Engineer: The target is the carrier domain of the hybrid PKS-NRPS synthetase TasS from Hapsidospora irregularis, and the binder is a nanobody.

Target sequence: EAIKVVFDTFVDRLKRILLMSATEVIDPMVSLVELGADSIMAVDVRGWFLKELDVDVPVLKILGPGETIALLVEEAVDKL

Starting nanobody: EVQLVESGGGLVQAGGSLRLSCVASGIAFGRYINAWYRQPPGNERDWVATILKSGTLYADSVKGRFTVSRDNAKNTLYLQMNSLEPEDTATYYCWDSRHKIWGQGTLVTVSS

Computed backbone of the complex, before any changes:
């Protein structure tokens, strides 16, 4: 289903952006800020959503309080 | 008073099944994201499964064996655990992301 595919591919991208190993498990209930993402990394994430999914998820949303990885994936899928 | 109460844990043979429940009081699950975690003996708490409005997510170690569901009318979150392995032995906790609260946990022991 779309949500699992988007989650898996987004997690793979996040690991590259945050310099995490491919075998690390990312908890979808944490935010990108909690994982250590900054505004530069958020621009990269926005660009990824635009390029791969043709969906605009603004930087302010990506870094928003309470915006977990799970919520961002759900919002991206809803815009497909 | 705001509470999450897990139940349904116990001792089960490898290959067996259990269904865990998490009943919320003082809050409503509803549209919010909820999750199950587990803490194996002597280890840190690990993410297991998440339920969203439009779908579910699972850790690779439980994918295909565990199913998370929610009954909003009963204000209850469920975890159906099939094909249990000794490595699934842990205290299982439910988590409500909106109110940032944990339950007390329910112990699952899987014997070989």

How does it sit?

Analyst: Numbering runs sequentially along each chain, without an antibody scheme. The nanobody's Ile33, Ala35 and Thr50 gather around the target's loop residue Met29, with Ile33 also reaching Leu71. Framework Tyr37 hydrogen-bonds to target Asp27, and Trp47 lies against Asp27 and Pro28. In CDR2, Leu52 meets target Ile3, Ala70 and Glu74, Leu57 covers Phe7 and Pro28, and Lys53 and Ser54 hydrogen-bond to Glu74. All structures and outcomes here are computed, and none is confirmed by experiment.

Engineer: What does the first trial, N34L with K100R, do?

Analyst: Predicted affinity falls sharply, and the complex has no reliable pose. Neither binder residue originally holds a steady contact with the target, so the contacts don't explain the loss.

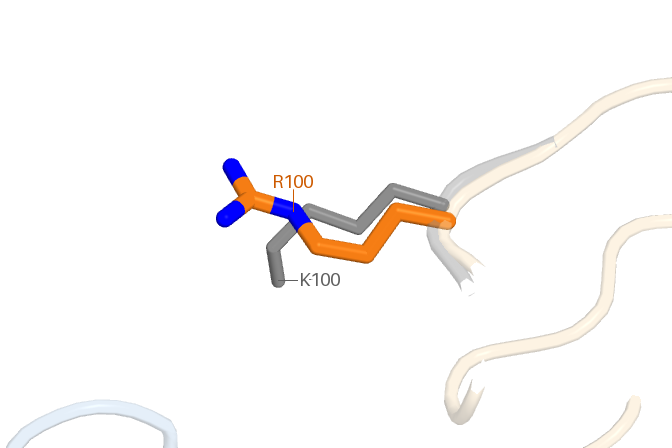
K100R overlaid on the earlier pose, with the old side chain gray, the new one orange, and no target residue (blue in these close-ups) near enough to draw. The close-ups each come from a single predicted structure, whose polar contacts are dashed; the text counts only contacts that most of the models share.

Engineer: What about L52G in CDR2?

Analyst: It is a much poorer predicted binder, with an uncertain placement. Glycine removes the side chain that rests on target Ile3, Ala70 and Glu74, probably leaving a gap and loosening the loop.

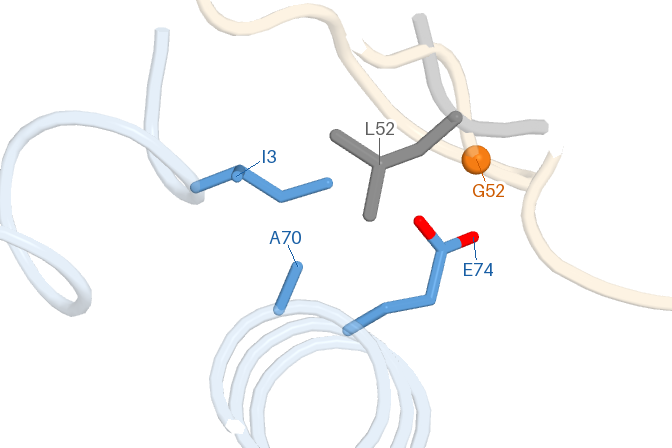
L52G with target Ile3, Ala70 and Glu74.

Engineer: And L57D, along the same loop?

Analyst: Predicted affinity falls, and the pose is again doubtful. Leucine covers the target's nonpolar Phe7 and Pro28, where burying a charged aspartate is likely to be costly.

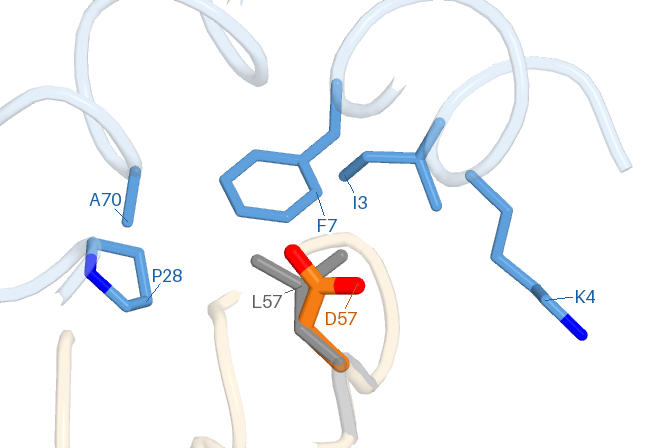
L57D overlaid on the earlier pose, near target Ile3, Lys4, Phe7, Pro28 and Ala70.

Engineer: Suppose I33Y comes with L57V?

Analyst: That pair gives a far poorer predicted binder with no dependable pose. Tyrosine may crowd target Met29 and Leu71, or valine may fall short of Phe7 and Pro28. The trial cannot separate the two.

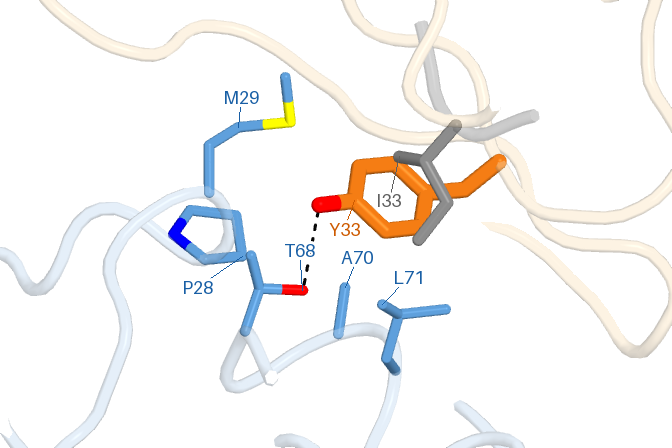
I33Y among target Pro28, Met29, Thr68, Ala70 and Leu71.

Engineer: How do L52R and S54K fare together?

Analyst: Predicted affinity falls steeply, and no convincing complex emerges. Positive charges might seem suited to target Glu74, but the swaps replace both a leucine on nonpolar Ile3 and Ala70 and a serine already hydrogen-bonded to that glutamate. Either could matter.

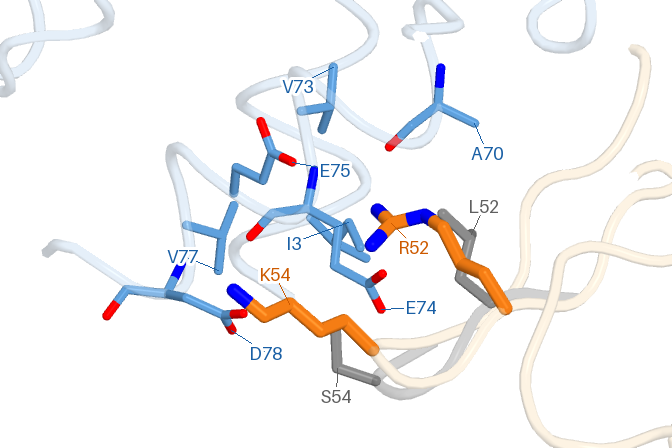
L52R and S54K overlaid on the earlier pose, near target Ile3, Ala70, Glu74 and Asp78.

Engineer: What happens with I33T and S54W?

Analyst: Predicted affinity holds about level, so the starting design remains the current lead. Thr33 keeps target Met29 but loses Leu71. Trp54 retains the backbone hydrogen bond to Glu74 and trades the side-chain bond for packing, while binder Lys63 nears the like-charged target Lys4. Gains and losses may cancel.

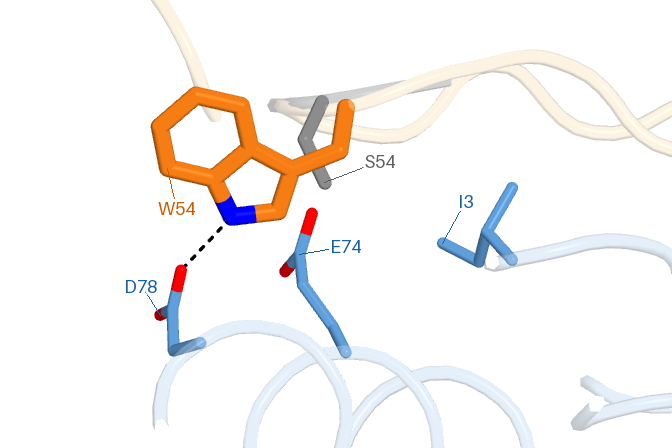
S54W beside target Ile3, Glu74 and Asp78.

Engineer: What does S97H do in CDR3?

Analyst: It makes a much better predicted binder and becomes the current lead. Serine only grazes target Met29, whereas histidine's ring rests against Met29 and Thr68, apparently filling unused space. Binder Tyr37 also gains Met29, and Leu57 gains target Lys4 and Ala70, suggesting a snugger fit overall.

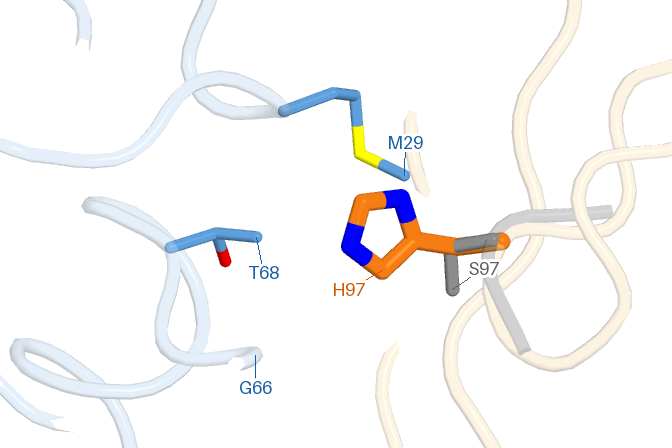
S97H with target Met29, Gly66 and Thr68.

Engineer: With His97 in place, what about S54D and L57R?

Analyst: Predicted affinity falls a long way, leaving the pose unresolved. Aspartate could repel target Glu74, and arginine brings charge to a largely nonpolar patch beside target Lys4. Both are plausible causes.

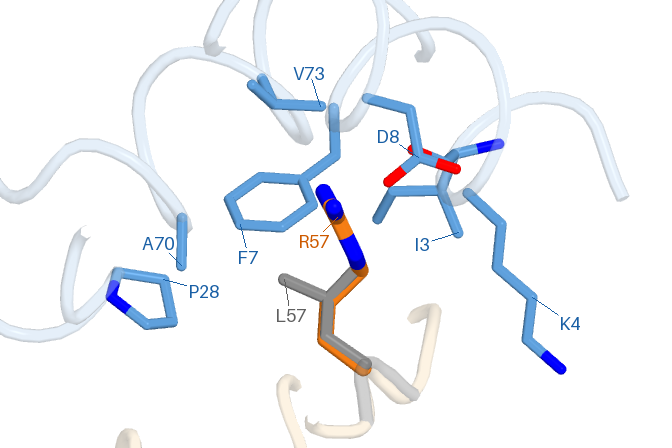
L57R overlaid on the earlier pose, near target Lys4, Phe7, Asp8, Pro28 and Ala70.

Engineer: And N34L paired with G55A?

Analyst: This is a far poorer predicted binder, with no trustworthy placement. In the current lead, Asn34 just brushes target Met29, and Gly55 brushes Ile3 and Glu74, which explains little. The nanobody's own shape may suffer. N34L has now appeared in two losing pairs, though never alone.

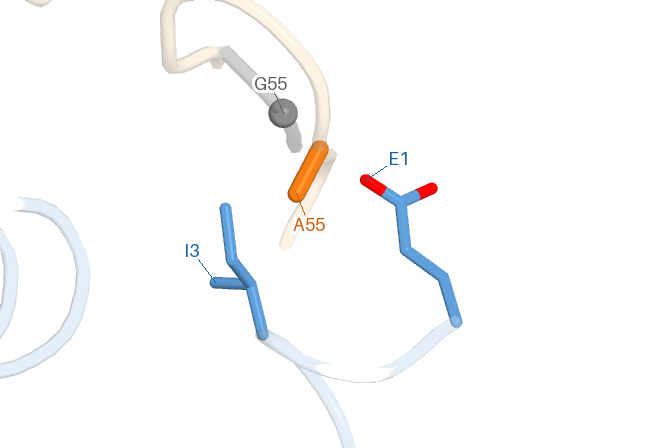
G55A near target Glu1 and Ile3.

Engineer: How does CDR1 take Y32G with I33L?

Analyst: Predicted affinity rises, and both swaps join the current lead. Gly32 gives up tyrosine's faint contact with target Gly66 and Leu71, while Leu33 meets Met29 and Leu71 as isoleucine does. Binder Leu57 loses target Lys4. The contacts show no obvious gain, and neither swap can take the credit alone.

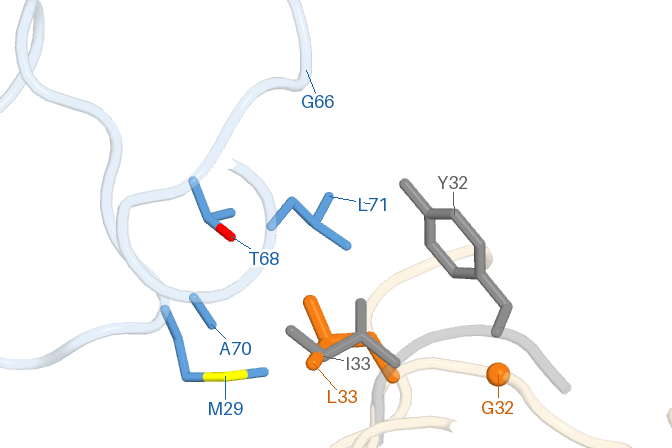
I33L and Y32G with target Met29, Gly66, Thr68, Ala70 and Leu71.

Engineer: What comes of T50S in CDR2?

Analyst: The result is a poorer predicted binder. Threonine sits against target Met29, but serine only skims Met29 and Pro28. The missing methyl group seems to be a useful part of the methionine's enclosure.

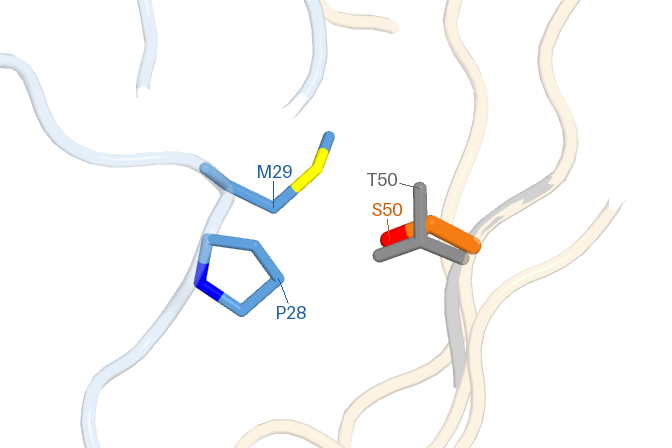
T50S beside target Pro28 and Met29.

Engineer: And Y58W?

Analyst: It is a better predicted binder and takes over as the current lead. Tyrosine has no lasting target contact, while Trp58 lies against target Lys4 and forms a backbone hydrogen bond with it. A broad ring suits lysine's hydrocarbon stem. Binder Leu57 also regains Lys4, and these gains seem to outweigh a lost salt bridge between binder Lys63 and target Asp8.

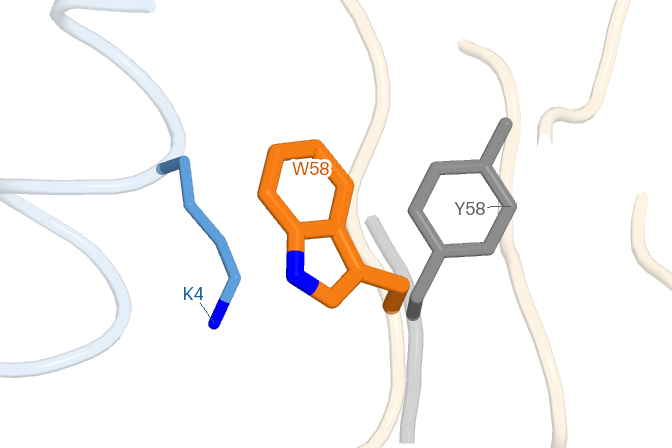
Y58W with target Lys4.

Engineer: What about S54N?

Analyst: Predicted affinity is essentially unchanged, so Ser54 stays. Asparagine gives up serine's contacts with target Glu74 and hydrogen-bonds to Asp78 instead. One acidic partner on that helix appears to serve about as well as the other.

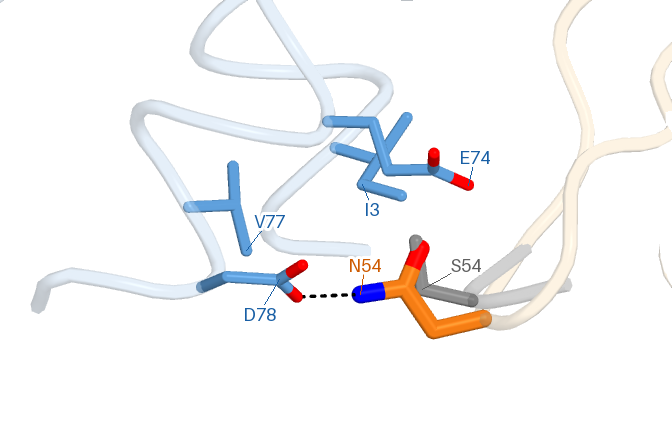
S54N near target Ile3, Glu74, Val77 and Asp78.

Engineer: How does L33T compare with the current lead?

Analyst: Predicted affinity falls. The shorter, more polar threonine keeps target Met29 but loses Leu71, and binder Ala35 and Tyr37 slip off Met29. Leucine's reach probably helps seat this cluster. The earlier level result with Thr33 involves a different background and a companion swap.

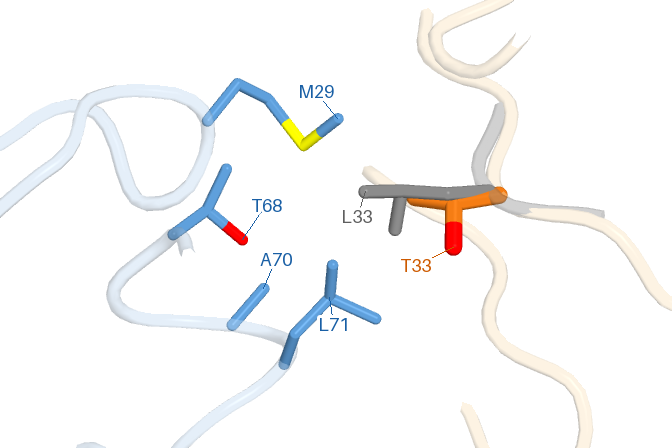
L33T with target Met29, Thr68, Ala70 and Leu71.

Engineer: And L33F at that same position?

Analyst: It yields a much poorer predicted binder. Phenylalanine keeps target Met29 and Leu71 and adds Ala70 and Glu74, but binder Ala35 and Tyr37 lose Met29, and Leu52 loses Glu74. The ring seems to win its contacts by displacing its neighbors.

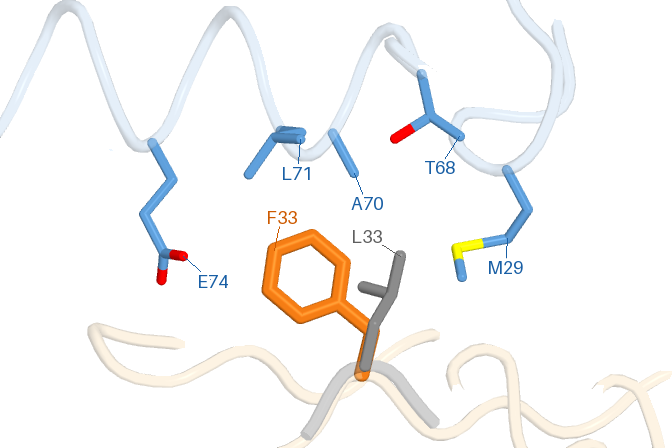
L33F among target Met29, Thr68, Ala70, Leu71 and Glu74.

Engineer: What does L52T do?

Analyst: Predicted affinity stays about the same, and Leu52 is kept. Threonine retains only target Ile3, binder Leu33 picks up Ala70, and Ser54 loses its hold on Glu74. Unlike glycine, a small branched side chain may preserve enough packing here, and Ser54's bonds look dispensable.

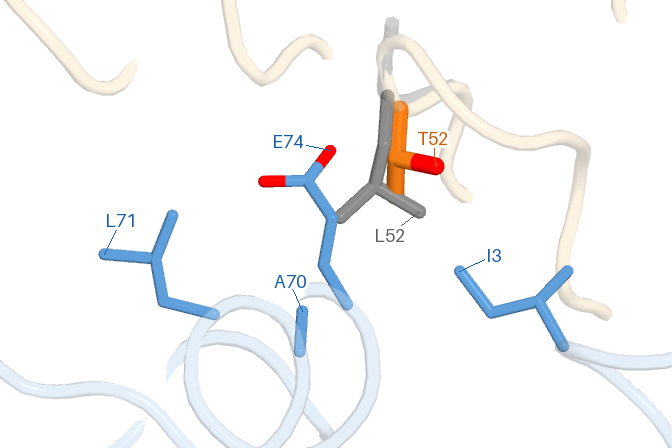
L52T with target Ile3, Ala70, Leu71 and Glu74.

Engineer: What about L33I together with L57H?

Analyst: Predicted affinity falls heavily, without a credible pose. Isoleucine meets target Met29 and Leu71 in earlier designs, so suspicion leans toward histidine, a polar ring replacing the leucine that spans target Ile3, Lys4, Phe7, Pro28 and Ala70. The pairing leaves that unproven.

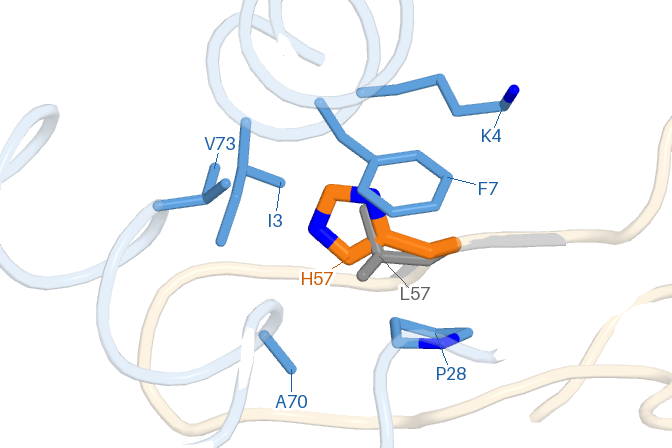
L57H overlaid on the earlier pose, near target Ile3, Lys4, Phe7, Pro28 and Ala70.

Engineer: And L52R on its own?

Analyst: That is a far poorer predicted binder, and its position on the target is uncertain. Despite target Glu74 nearby, a long charged side chain probably fits badly against Ile3 and Ala70. This swap could account for the earlier loss alongside S54K.

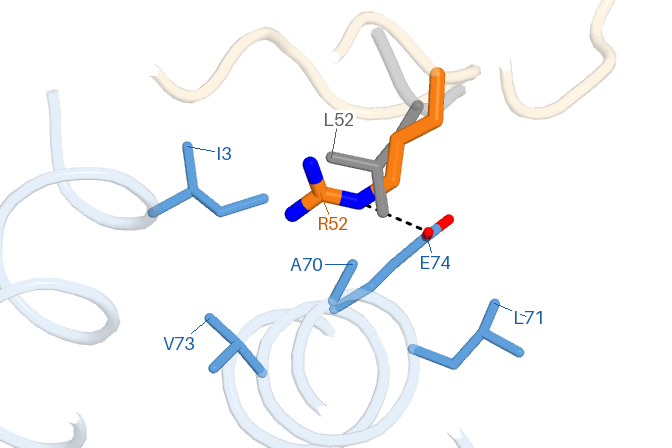
L52R among target Ile3, Ala70, Leu71, Val73 and Glu74.

Engineer: What happens with A28I in CDR1?

Analyst: Predicted affinity scarcely moves, and the swap is not kept. Neither alanine nor isoleucine makes steady contact with the target, so the added bulk likely has nothing to engage.

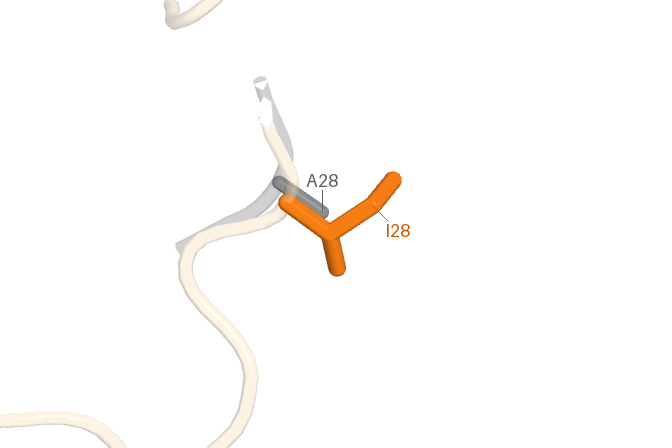
A28I, with no target residue close enough to draw.

Engineer: Which design comes out best overall?

Analyst: The one carrying Y32G, I33L, Y58W and S97H. It is a far better predicted binder than the start, and its interface is modelled with confidence.

Final nanobody: EVQLVESGGGLVQAGGSLRLSCVASGIAFGRGLNAWYRQPPGNERDWVATILKSGTLWADSVKGRFTVSRDNAKNTLYLQMNSLEPEDTATYYCWDHRHKIWGQGTLVTVSS

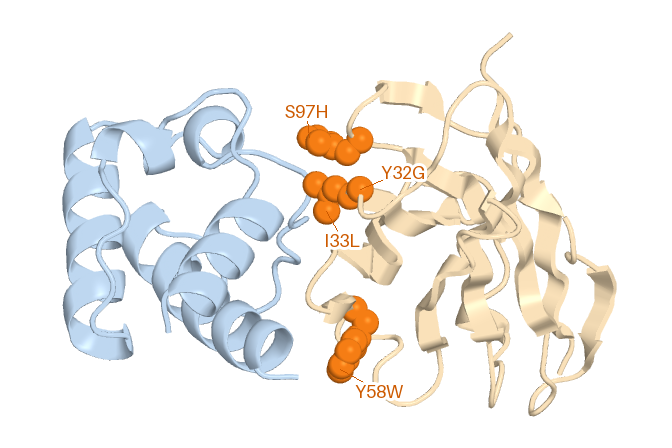
The final complex, with the target pale blue, the binder pale orange and the side chains that differ from the start as orange spheres.

Engineer: So what does this target want from a binder?

Analyst: The predictions favor a close enclosure of target Met29, built from binder Leu33, Ala35, Tyr37, Thr50 and His97. Position 33 does best with a medium aliphatic side chain that also reaches target Leu71, position 50 with threonine's methyl group, and position 97 with a ring that extends to target Thr68.

Beside that, they favor Leu57 on the target's Phe7 and Pro28 patch, Trp58 against Lys4, and a compact, uncharged side chain at 52, leucine or threonine, against Ile3. Binder Tyr37 and Trp47 hold target Asp27 throughout the best design's framework face, and Lys53 bonds to Glu74 and Asp78, though none of those three is varied. Position 54 tolerates serine or asparagine facing that acidic edge.

The predictions argue against charge at binder position 57, arginine or glycine at 52, an aromatic ring at 33, and trimming the side chains around target Met29. Added bulk is favored where it meets free target surface without dislodging its neighbors.